Engineer: The target is an NlpE-like protein from Flavobacteriaceae: MQKIIFIVLFQITTNCFSQELNCSAFKNGTFTYTDPDYADLLTIRTDSIQIDTYPKLNLEMTSTVTWLSDCKYQMVYTKVNDPKMQPIIGVKYVIEIIEINDNKIICQTDSGDVIIKQEMIKLK

The starting design is a 94-residue minibinder: GEEEAEELELLLRLLRKHFGSEELEEVKKMAKVGSKDPDSEAAKELRAILRKGADSIGNEEVMKEVRKELKEFAEKNKDLFADKYPDIIKVFSQ

Where do they meet?

Analyst: The target offers an aromatic and aliphatic surface, including Y38, Y54, M85, I88 and Y93, with acidic loops at D37 and D113. The binder covers it with helix 1 and the following loop, plus parts of helices 2 and 4 and the loop at position 57. All structures and outcomes here are computed rather than measured, with each effect drawn from a comparison of predicted interfaces.

Engineer: Call the best design so far the parent. The first round is I57V/G58Y. In that binder loop, I57 rests against target P87 and I88, and G58 has no steady contact. Does binding improve on the parent?

Analyst: No, predicted binding declines sharply. The variant cannot be placed reliably, so there are no new contacts to read. Valine may be too short, or the loop may need glycine's flexibility.

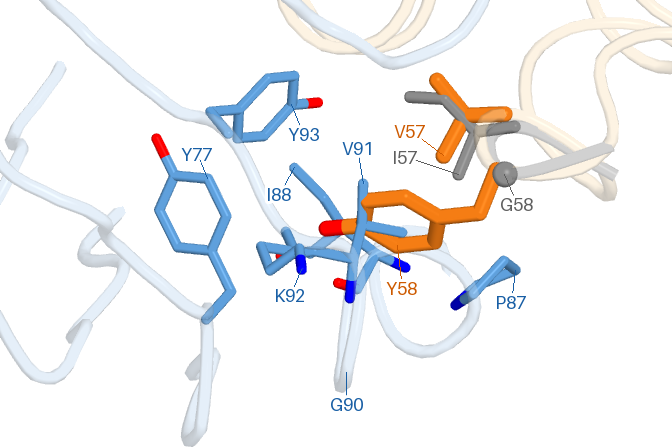
I57V/G58Y overlaid on the parent's pose near target P87, I88 and V91, with old side chains gray, new ones orange and target residues blue. Here and below, any dashes link polar atoms that lie close in one sampled model; only those that persist from model to model count as bonds in the text.

Engineer: Next is E25N/D55I. Binder E25, in helix 2, lies near the like charges of target D35 and D37, while D55, in helix 3, grazes target P87. What is your estimate: does this strengthen, weaken or preserve binding?

Analyst: Weakens, by this estimate. No dependable bound arrangement emerges. Removing a repulsive charge might be expected to help, so the contacts leave this loss unexplained.

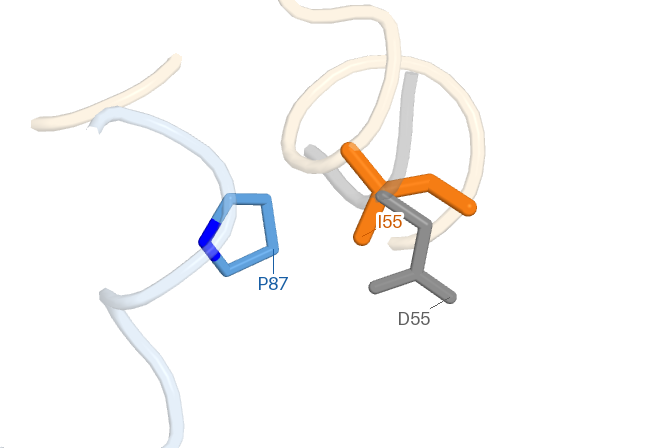
D55I overlaid on the parent's pose, beside target P87.

Engineer: E60K reverses a helix 4 charge lying against target D113. Is that bad news for binding?

Analyst: No, good news: predicted binding rises, and this becomes the parent. K60 stays against target D113 and hydrogen bonds to the backbone of G112, although binder H18 and M63 lose contacts with D113. A positive side chain probably suits this acidic loop better.

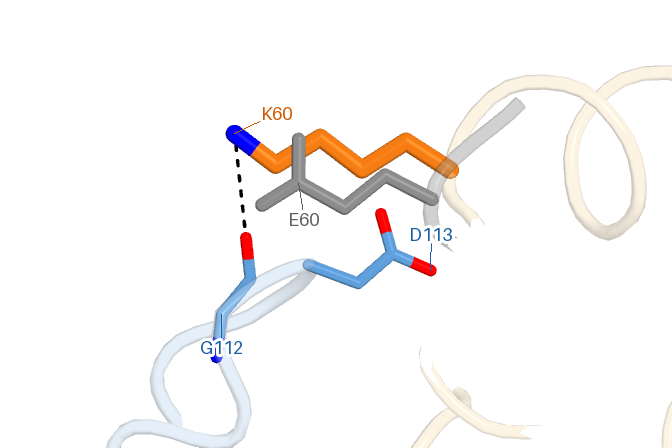
E60K with target G112 and D113.

Engineer: Now K17H/I57W, both in loops. K17 touches target Y93, T109 and I116, with a backbone hydrogen bond to S111, and I57 meets target P87 and I88. Stronger or weaker?

Analyst: Weaker, in the prediction. H17 gains hydrogen bonds to target Y33 and Q118 but leaves T109 and I116. W57 additionally reaches target M85, while binder L14 loses target I88. Either ring may disturb the existing fit.

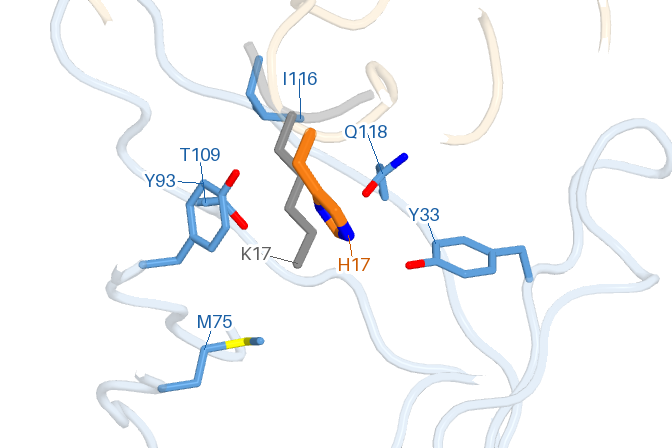
K17H among target Y33, Y93, T109, I116 and Q118.

Engineer: K28I replaces a helix 2 lysine that forms salt bridges with target D35 and D37 and leans on Y38. Is binding improved over the parent?

Analyst: No, it is predicted to fall steeply, and the binder has no trustworthy placement. Losing the salt bridges is the likely cause.

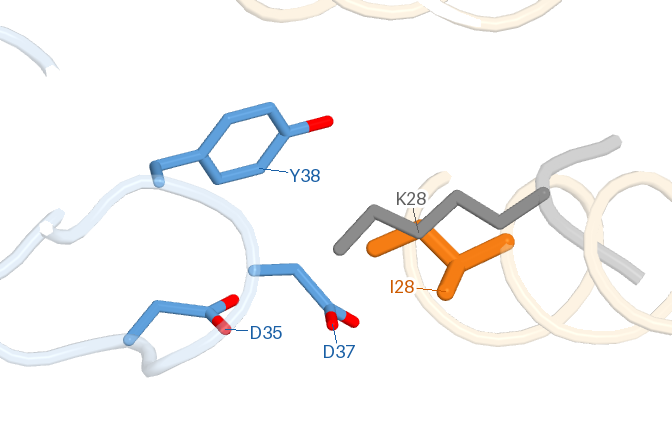
K28I with target D35, D37 and Y38.

Engineer: And K28E, replacing the same lysine beside those aspartates: would you estimate that it strengthens, weakens or preserves binding?

Analyst: Weakens it greatly, by this estimate, again without a reliable complex. Since both a neutral and an acidic replacement fare badly, the positive charge appears to matter.

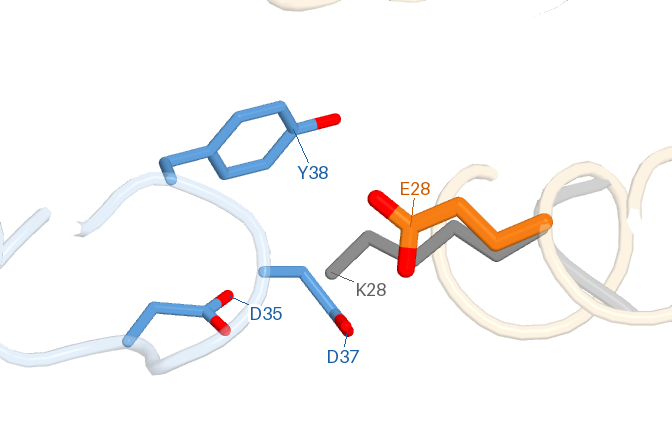
K28E overlaid on the parent's pose near target D35, D37 and Y38.

Engineer: R13L is in helix 1. The arginine pairs with target D40, hydrogen bonds to the backbone of D37, and touches Y38 and Y54. Does binding suffer?

Analyst: No, modelled binding rises, and R13L is carried forward. Leucine gives up the polar bonds but keeps both tyrosines, and binder H18 regains its hydrogen bond to target D113. This largely nonpolar patch may prefer a side chain with no charge to bury.

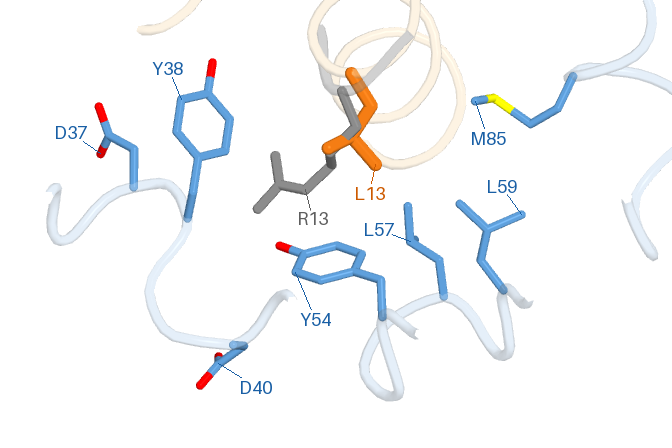
R13L with target D37, Y38, D40 and Y54.

Engineer: S21F changes a helix 2 serine that only brushes target I116 and K117. Which word fits, stronger or weaker?

Analyst: Neither; predicted binding is about equal, so the parent stays. F21 finds no lasting contact, which suggests the position is peripheral.

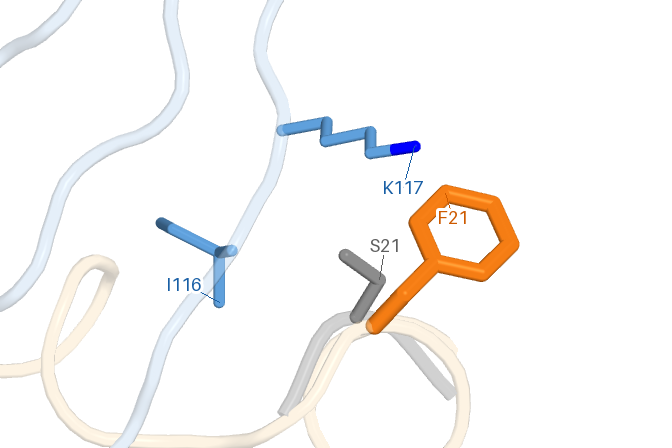
S21F near target I116 and K117.

Engineer: Take L13F/K17N. L13 sits against target Y38 and Y54. K17 now touches target Y93, I116 and Q118, with its backbone bond to S111. Does binding improve against the parent?

Analyst: Yes, predicted binding improves, and both mutations are kept. F13 holds the two tyrosines and adds target L41, L57, L59, M61 and M85. N17 retains target Y93, I116 and S111 and hydrogen bonds to Q118. The ring plausibly fills a hydrophobic pocket more completely, but neither mutation is tested alone.

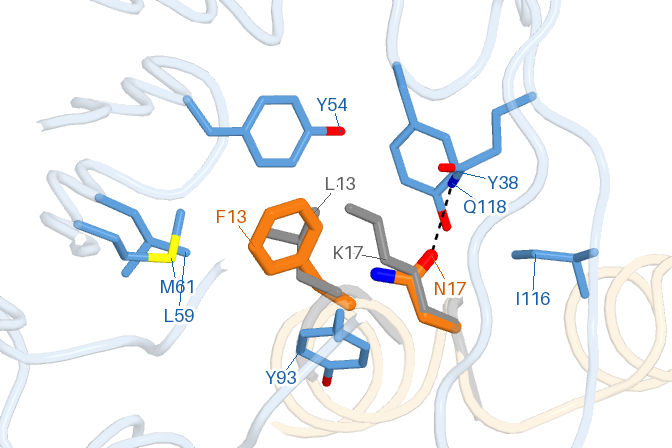
L13F/K17N with target Y38, Y54, L59, M61, Y93, I116 and Q118.

Engineer: Then L14M/N17G. L14, in helix 1, contacts target M85 and I88, and N17 has the contacts just described. Your best estimate: strengthened, weakened or preserved?

Analyst: Preserved, by this estimate, and the parent is unchanged. M14 touches only target M85, and G17 keeps just the backbone bond to target S111. The asparagine side chain may be dispensable, or methionine may offset its loss.

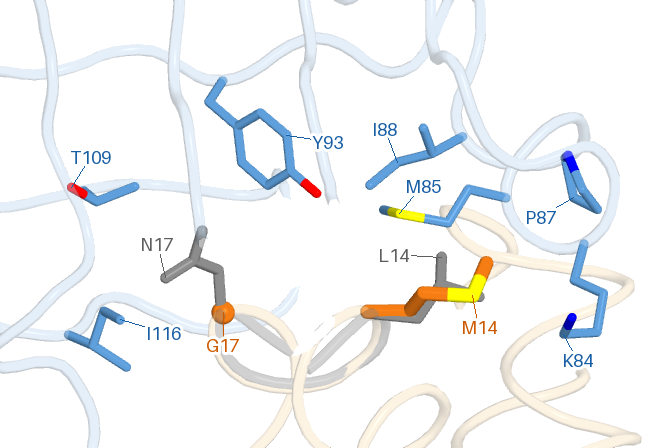
L14M/N17G with target M85, I88, Y93 and I116.

Engineer: L14M/A82G changes that same leucine on target M85 and I88, along with a binder loop alanine that has no steady target contact. Bad news for binding?

Analyst: No, good news: computed binding rises, and the pair joins the parent. M14 touches target M85, while G82 stays off the interface. Binder N17 gains target T109, and binder K28 gains a hydrogen bond to target Y38 while losing its bridge to D35. These shifts don't clearly explain the gain or assign it to either mutation.

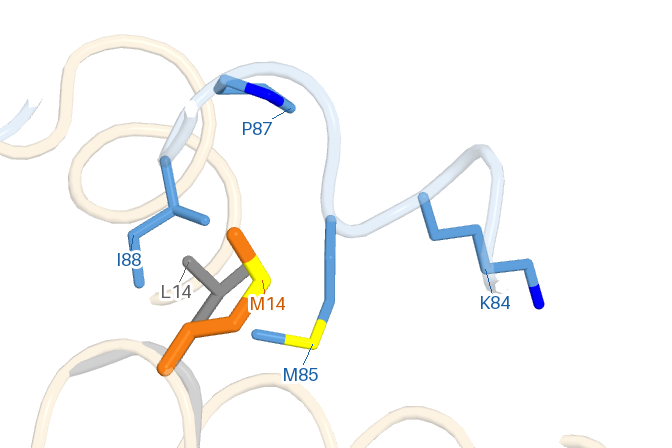
L14M with target K84, M85, P87 and I88.

Engineer: In R16M/F19Y, the helix 1 arginine currently rests on target Y38, and the loop phenylalanine skims target V114 and I116. Stronger or weaker?

Analyst: Weaker, as modelled. Both replacements keep those contacts, but binder K60 and R67 lose hold of target D113. The cost may be indirect, through a change in how the binder sits.

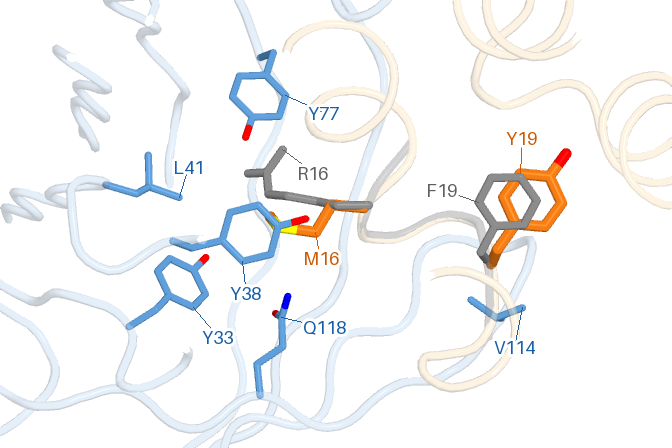
R16M/F19Y with target Y33, Y38, L41 and V114.

Engineer: F13D/R67M changes the ring in the target's Y38 and Y54 pocket, and the helix 4 arginine that forms a salt bridge with target D113. Is binding better than the parent's?

Analyst: No, predicted binding declines. D13 touches only target Y54, and M67 makes no stable contact. A carboxylate in a hydrophobic pocket and a missing salt bridge could both contribute.

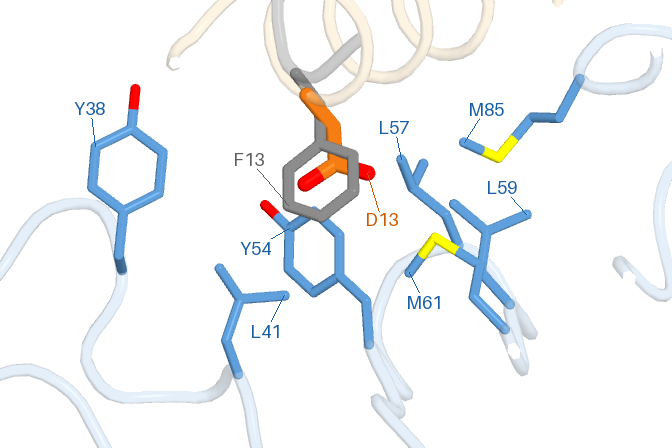
F13D among target Y38, L41, Y54, L57, L59, M61 and M85.

Engineer: With D55T/R67H, the old residues graze target P87 and pair with target D113, respectively. Do you expect it to strengthen, weaken or preserve binding?

Analyst: Weaken, by this prediction. T55 still just skims target P87, while H67 has no steady partner, and binder I57 loses target I88. Histidine is shorter than arginine and mostly neutral, so the lost salt bridge is a plausible cause, though D55T may share the blame.

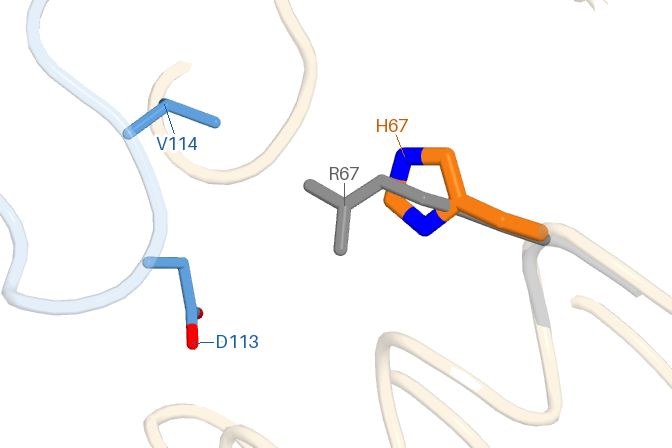
R67H near target D113 and V114.

Engineer: L10R replaces a helix 1 leucine lying against target L59, K84 and M85. Does that spell trouble for binding?

Analyst: No, the prediction is neutral, and the parent keeps leucine. R10 leaves target L59 but still touches M85 and K84, despite the latter's like charge. Binder M14 gains target P87 and I88, which may compensate.

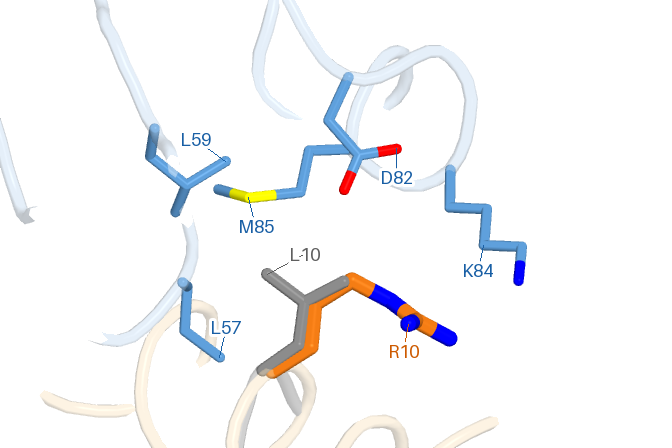
L10R with target L59, D82, K84 and M85.

Engineer: Consider M14H/N17I. M14 touches target M85. N17 meets target Y93, T109 and I116 and bonds to S111 and Q118. Pick the word: stronger or weaker?

Analyst: Weaker is the prediction. H14 touches target M85 and I88, while I17 keeps target Y93, I116 and S111 but loses T109 and Q118. Histidine may be too polar for its neighbours. Glycine at binder position 17 also loses the Q118 bond, without a net decline alongside L14M, so that loss alone is an uncertain explanation.

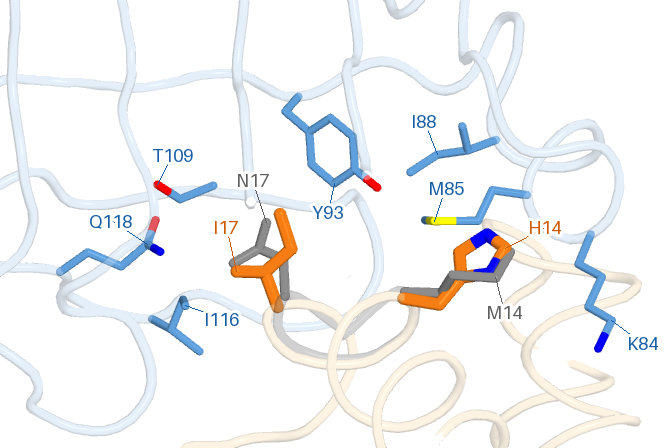
M14H/N17I with target M85, I88, Y93, T109, I116 and Q118.

Engineer: Which design ranks best overall?

Analyst: The one carrying R13F/L14M/K17N/E60K/A82G. It is predicted to bind far better than the start, with a confidently modelled interface.

Its sequence is: GEEEAEELELLLFMLRNHFGSEELEEVKKMAKVGSKDPDSEAAKELRAILRKGADSIGNKEVMKEVRKELKEFAEKNKDLFGDKYPDIIKVFSQ

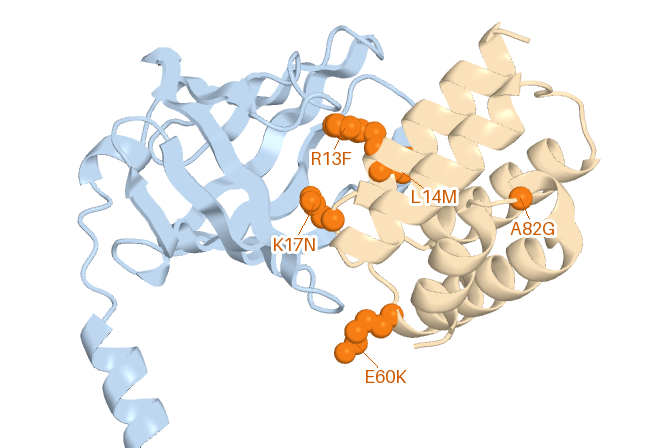
The whole final complex, with the target pale blue, the binder pale orange and side chains that differ from the start as orange spheres.

Engineer: What does this target want from a binder?

Analyst: The predictions favor a hydrophobic centre flanked by positive charges. Binder position 13 does best with a nonpolar side chain, with phenylalanine reaching the most of the pocket around target Y38, Y54 and M61. Binder L10, M14 and I57 extend that surface over target M85, P87 and I88. In the binder's loop, N17 and H18 cover target Y93 and S111, though the need for asparagine itself is unsettled.

On the flanks, the predictions favor binder K28 beside target D37, and binder K60 and probably R67 beside target D113. The clearest things to avoid are removing the positive charge at binder position 28 and facing either acidic loop with glutamate. Paired mutations also argue, less directly, against an acid at binder position 13, histidine at 14, replacing R16, or reshaping the loop at 57 and 58.